Researcher: Which surface does the binder cover? The target is an E2 ubiquitin-conjugating enzyme, and the design is a 70-residue minibinder.

Target sequence: MSSTNSTSQSALLLKRQLQDLKRSPVEGFSAGLRGDVEDIYKWEVVVLGPPDTPYEGGVFRATLDFPVDYPQRPPKMRFTSKIWHPNIDINGNVCISILHEPGDDRYGYEKPEERWLPVHTVETILLSVISMLADPNYESPANVDAAKMLRENYPAFKKKVAECVRRTQEEI

Starting binder: ESEVTLIDALAELLAQLLRKLRRVERAARNSKNRREKRELRREARRVRRLIRAVIRLIRRAIRRQRRRRR

Here is the predicted structure of the unmutated complex.
Amino acid sequence: MSSTNSTSQSALLLKRQLQDLKRSPVEGFSAGLRGDVEDIYKWEVVVLGPPDTPYEGGVFRATLDFPVDYPQRPPKMRFTSKIWHPNIDINGNVCISILHEPGDDRYGYEKPEERWLPVHTVETILLSVISMLADPNYESPANVDAAKMLRENYPAFKKKVAECVRRTQEEI
Amino acid sequence: ESEVTLIDALAELLAQLLRKLRRVERAARNSKNRREKRELRREARRVRRLIRAVIRLIRRAIRRQRRRRR
Repeated sequence: MSSTNSTSQSALLLKRQLQDLKRSPVEGFSAGLRGDVEDIYKWEVVVLGPPDTPYEGGVFRATLDFPVDYPQRPPKMRFTSKIWHPNIDINGNVCISILHEPGDDRYGYEKPEERWLPVHTVETILLSVISMLADPNYESPANVDAAKMLRENYPAFKKKVAECVRRTQEEI
Repeated sequence: ESEVTLIDALAELLAQLLRKLRRVERAARNSKNRREKRELRREARRVRRLIRAVIRLIRRAIRRQRRRRR
């Protein structure tokens, strides 16, 4: 790492959190720096679809982009693999309350304690993503069509997800 | 792009799954509760499915890496 921010408190915290994840991984996740940029603020995550869910067998890729003032503000998480889910928009952005800044008017319906807090870590984010995948939530869908399909036509939802799963396997 | 990173990630995931399989299989052998034993065997089958899938993906990634180097 050779940036002007190499000694910042954010960078040191992220190095520690990456080390913690390597030592004690969140089951089903592999996290590392994006190799082409070698920047502690830009991570790549590989997620195994949990067993006994529609996502089983998928190998989904995602990025985490951290702000320079982490942990004051949350990172942005984006799936680069195609995935069909109520809380992941068509561009792959993960839209769950833990990743939303307090005071963002777009999410005024969320309670402040449900949003991002500086006590959160990459581990807590990944655990929230597991929960999201294992038990989809329709309260504030980022993908209205996926949420509607999940509620009204679960077989169609499963078929759409299975297509995503197969695609992750074939794209390797 | 990130083929080396992907192979490393898949290898890490495989190692996680192999450790989990050993733990689950040991627990199943040691369990005296029929229902618990059945549940652990089911879990072992799920883990084995994932292991096979990950091994296939590693092989595919290695083949793609070799093709690009030529």

Modeller: It covers an exposed sheet, the neighbouring loops and the target's C-terminal end. Binder helix 1 lies across target S30, V46 and L48, while helix 2 runs from target D52 and E56 to Q169 and I172. Every structure and binding effect here is a computed estimate, plausible but unmeasured.

Researcher: What does R64Y do in binder helix 2?

Modeller: Computed binding stays about level, so R64 remains. The arginine hydrogen-bonds to the backbone of target E171 and I172 and rests against I172, but also sits near the like-charged target R61. Tyrosine makes no lasting contact, while binder A53 and R60 pick up contacts with target Q169 and E170, respectively. Losses and gains may cancel.

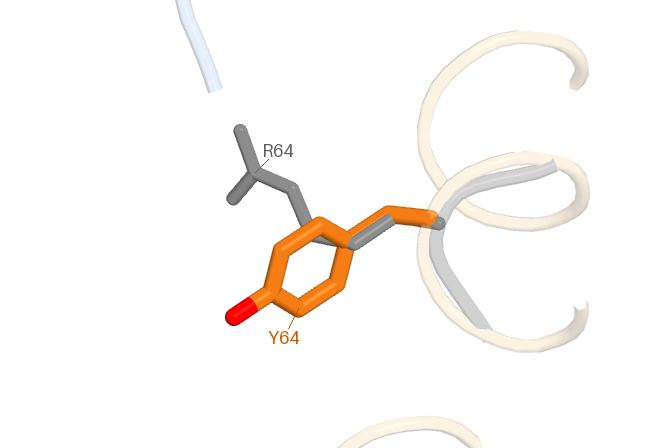
R64Y, with the old binder laid onto the new pose and no target residue near enough to draw; close-ups show the old side chain gray, the new one orange and target residues blue. Throughout, dashed lines are the polar contacts of just the one model drawn; the discussion ignores those that don't recur across predictions.

Researcher: And V54K, in the same helix?

Modeller: It underperforms in silico and is dropped. Valine lies against target L48. With lysine, the binder's placement is too uncertain to read contacts from, though a charge beside that nonpolar side chain is plausibly unfavorable.

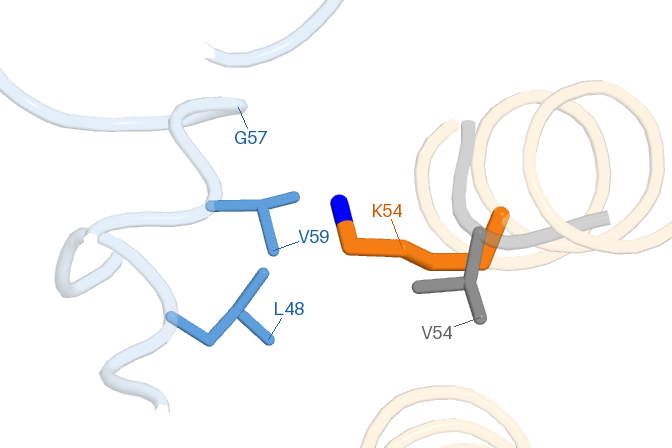
V54K with target L48, G57 and V59.

Researcher: What about A53I, one position earlier?

Modeller: Computed binding goes up sharply, and this becomes the working design. Alanine has no consistent contact, whereas isoleucine reaches target Q169. Binder T5 and R60 also gain hydrogen bonds to the backbone of target L33 and E170, respectively. The larger nonpolar side chain probably fills a gap and settles both helices.

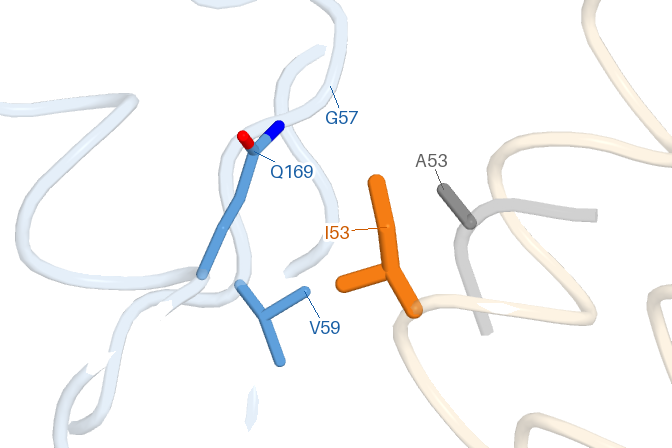
A53I with target G57, V59 and Q169.

Researcher: How does E12D fare in helix 1?

Modeller: There is little change in silico, and E12 stays. The shorter aspartate still touches and hydrogen-bonds to target S30, but gives up the salt bridge to target K22. A backbone hydrogen bond from binder A9 to S30 also goes. The salt bridge therefore looks dispensable.

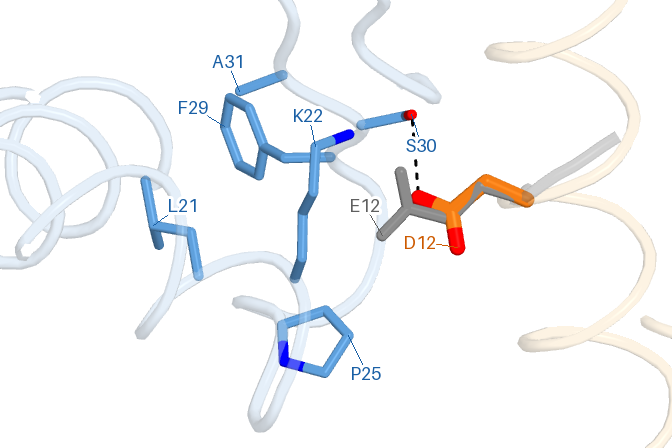
E12D with target L21, K22, P25, F29, S30 and A31.

Researcher: What happens with I53K?

Modeller: It underperforms by a wide margin in silico, so isoleucine is retained. Lysine still meets target Q169, and binder L57 now does too, but binder T5 loses its hydrogen bond to target L33. Reaching Q169 is apparently not enough. Taken with alanine, this suggests the position needs nonpolar bulk.

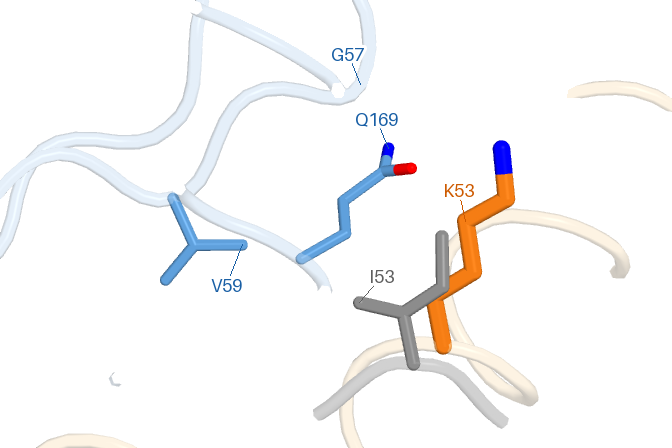
I53K with target G57, V59 and Q169.

Researcher: And R60F, further along helix 2?

Modeller: Computed binding falls steeply, and we keep arginine. Phenylalanine preserves the contact with target I172 but cannot hydrogen-bond to the backbone of target E170. The binder also moves: its E3 and V4 find new contacts, while its T5, L6 and A9 lose theirs with target L33, R61 and S30. The arginine's hydrogen bond may help fix the orientation.

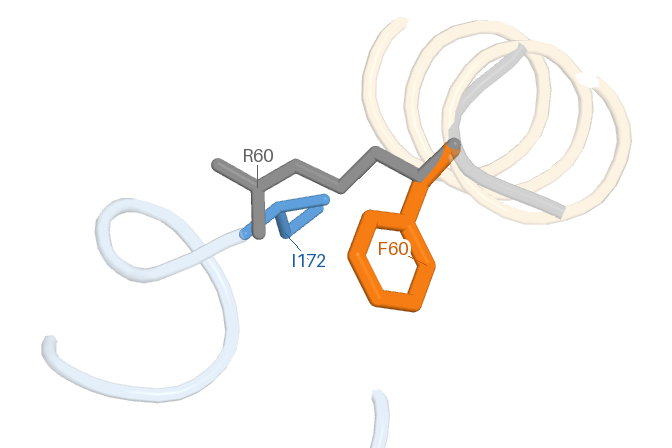
R60F near target I172, with the old binder laid onto the new pose.

Researcher: The next round brings L57N in the binder. What is the result?

Modeller: This variant underperforms badly in silico and is set aside. Leucine sits against target V59 and I172, while asparagine keeps only I172. A polar amide is probably costly between those hydrophobic side chains, and asparagine is also a poor helix former.

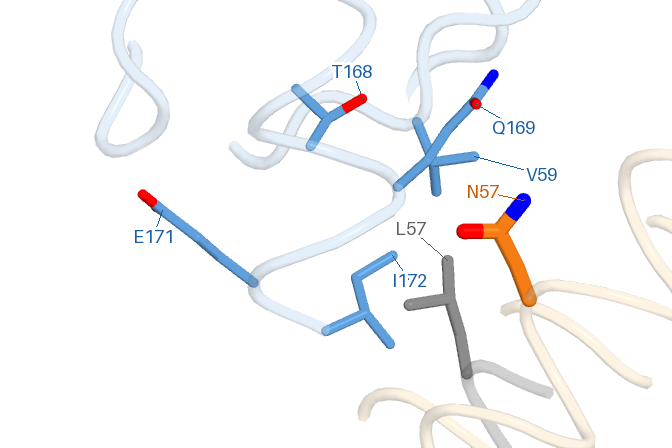
L57N with target V59, T168, Q169, E171 and I172.

Researcher: What does V54L give?

Modeller: Computed binding hardly moves, so valine stays. In the working design it only grazes target V59, and leucine makes fuller contact there without a clear benefit. Considering lysine too, the position seems to accept either nonpolar size more readily than a charge.

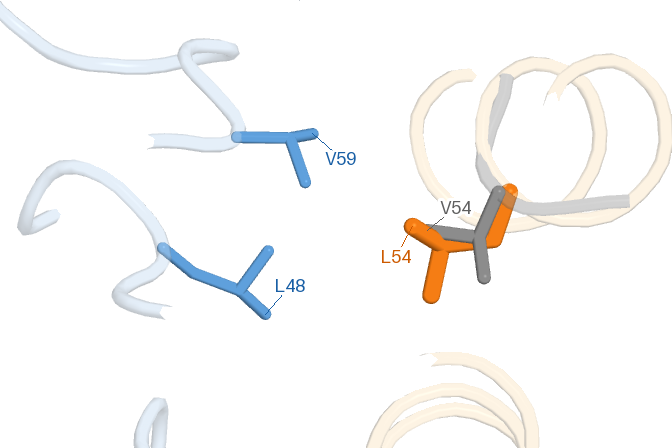
V54L with target L48 and V59.

Researcher: How about L57A in the binder?

Modeller: It performs about equally in silico, and leucine is kept. Alanine loses target V59 and only brushes I172. Binder R64 also loses I172, but binder R60 gains hydrogen bonds to the backbone of target Q169 and I172, which may compensate. So asparagine's penalty more likely reflects polarity or helix weakening than lost bulk.

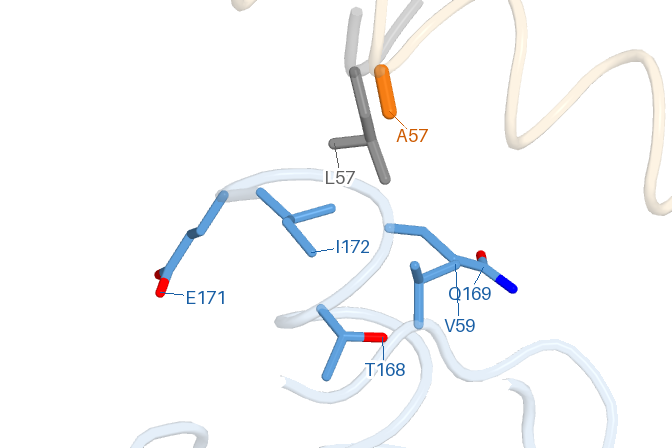
L57A with target V59, T168, Q169, E171 and I172.

Researcher: And S2N, in the binder's N-terminal loop?

Modeller: Computed binding is essentially unchanged, and serine remains. Both small polar residues merely skim target G35 and D36, so the exchange alters little locally. Binder R64 loses its contact with target I172 at no evident cost.

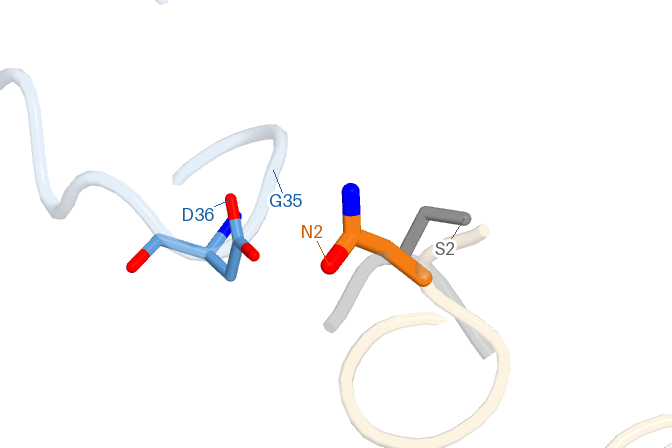
S2N with target G35 and D36.

Researcher: What does E3Y do next door?

Modeller: It outperforms the working design in silico and takes its place. Glutamate has no persistent partner, whereas tyrosine lies against target I172. The ring presumably covers more of that hydrophobic side chain, and removing a negative charge near the target's acidic tail may also help.

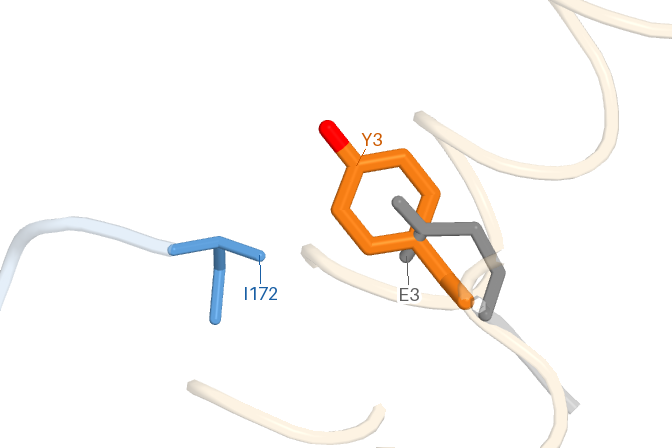
E3Y with target I172.

Researcher: What comes of E12L?

Modeller: Computed binding goes down, so glutamate is retained. Leucine makes only glancing contact with target K22, S30 and A31, forming neither the salt bridge nor the hydrogen bond. Binder A9 also loses target V46. Since aspartate is tolerated without the salt bridge, the hydrogen bond to S30 looks like the more important loss.

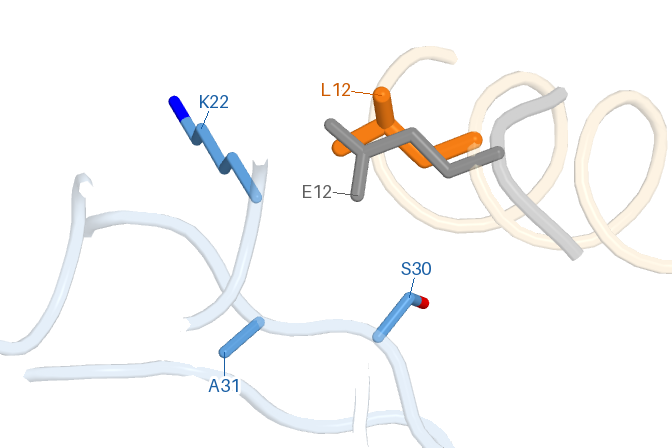
E12L with target K22, S30 and A31.

Researcher: How does the pair L17V/R49L perform?

Modeller: It underperforms heavily in silico, and neither substitution is kept. Binder L17 rests on target L48, which the shorter valine scarcely reaches. Binder position 49 only skims target Q169, whether arginine or leucine. Weaker packing at L48 is a reasonable suspect, but the two effects cannot be separated.

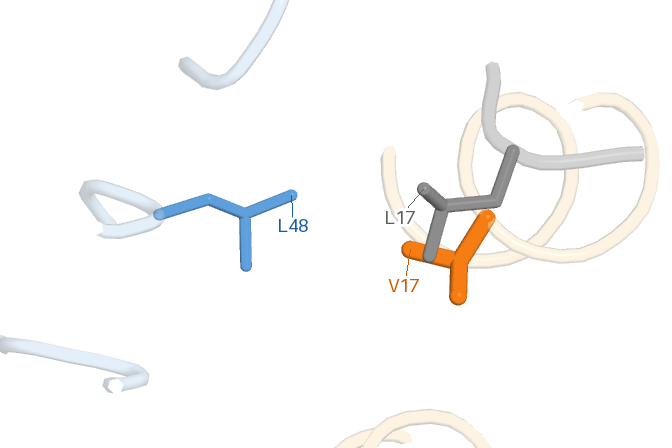
L17V, from the L17V/R49L pair, with target L48.

Researcher: And L13Y, in the middle of helix 1?

Modeller: Computed binding drops a long way, so leucine stays. It nestles among target G28, F29, S30, V46 and L48. Tyrosine keeps only L48 of these, instead touching target G57 and hydrogen-bonding to its backbone. The binder is displaced: its T5 moves from target L33 to S30 and A31, and its Y3 and L6 lose target I172 and R61. The ring is probably too large for the leucine's site.

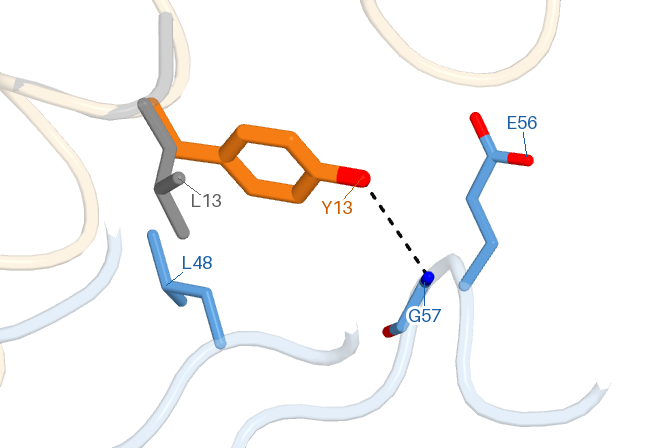
L13Y with target L48, E56 and G57, with the old binder laid onto the new pose.

Researcher: What about S2F/L6M?

Modeller: The pair underperforms in silico and is discarded. In the working design, binder S2 hydrogen-bonds to target D36, while phenylalanine finds no stable partner. At binder position 6, methionine keeps target R61 but trades I172 for V46. Either the lost hydrogen bond or the rearranged packing could be responsible.

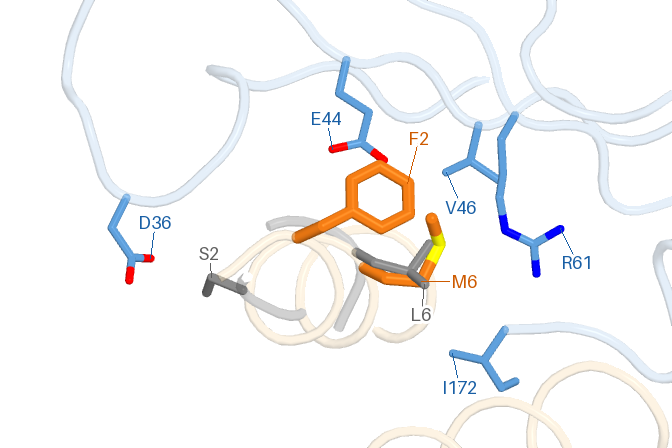
S2F/L6M with target D36, E44, V46, R61 and I172.

Researcher: And A9M/I55S?

Modeller: Computed binding goes up, and both substitutions enter the working design. Methionine keeps alanine's backbone hydrogen bond to target S30 and its contact with V46, then extends over S30, A31, E44 and V45. Binder position 55 has no regular target contact before or after. Binder T5 gains target G32, while binder E12 loses its salt bridge and binder R56 its hydrogen bond to target Q169. Wider coverage of the sheet is the likelier explanation, although neither substitution appears alone.

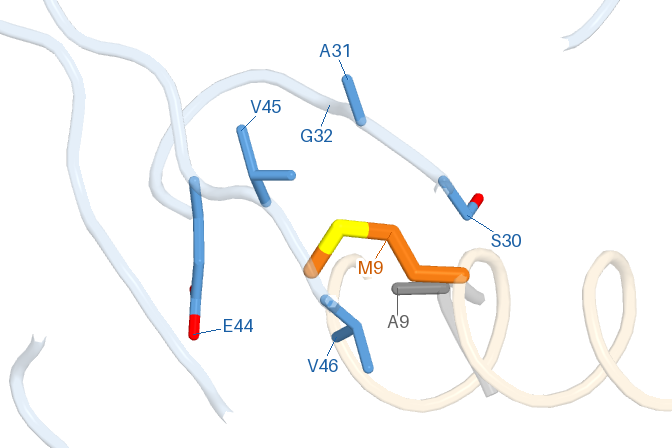
A9M, from the A9M/I55S pair, with target S30, A31, G32, E44, V45 and V46.

Researcher: What does R46Q do in binder helix 2?

Modeller: In silico it is roughly a tie, and arginine stays. Glutamine reduces the salt bridge with target E56 to a faint contact, while binder R56 regains its hydrogen bond to the backbone of target Q169. That may offset the loss, or this exposed ion pair may contribute little.

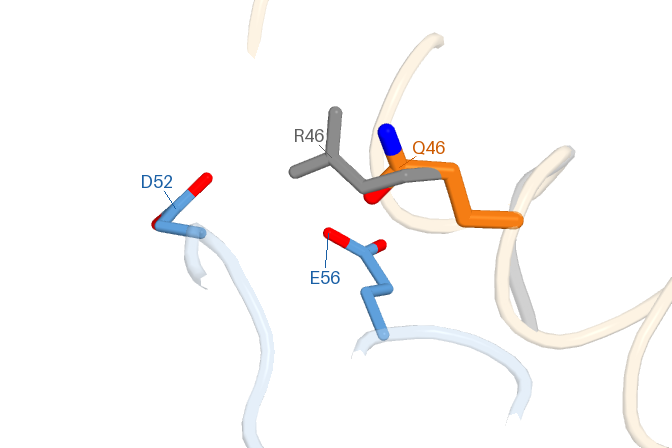
R46Q with target D52 and E56.

Researcher: Which design comes out best overall?

Modeller: The one carrying E3Y/A9M/A53I/I55S. It far outperforms the starting binder in silico, and its interface is predicted with confidence.

Final binder: ESYVTLIDMLAELLAQLLRKLRRVERAARNSKNRREKRELRREARRVRRLIRIVSRLIRRAIRRQRRRRR

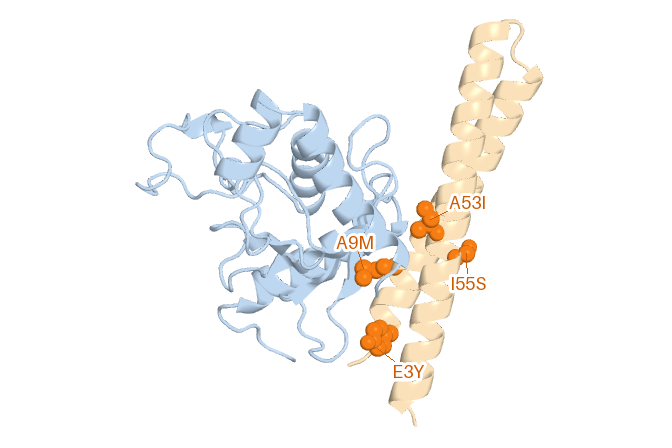
The whole final complex, with the target pale blue, the binder pale orange and side chains that differ from the start as orange spheres.

Researcher: So what does this target want from a binder?

Modeller: The predictions favor well-fitted nonpolar side chains on two patches. On the sheet around target S30, V46 and L48, they favor leucine at binder position 13, and probably L17 and M9, though the evidence for those two comes from paired substitutions. At the target's C-terminal end, they favor binder I53 against Q169 and Y3 against I172. Binder positions 54 and 57 tolerate some change in size among the nonpolar residues tried.

The polar contacts that appear most valuable are hydrogen bonds, from an acidic residue at binder position 12 to target S30 and from binder R60 to the backbone of the target's tail. The salt bridges to target K22 and E56 seem optional. In the binder, the predictions argue against lysine at 53 or 54, asparagine at 57, leucine at 12, and aromatic rings at 13 or 60, where they come with a displaced binder.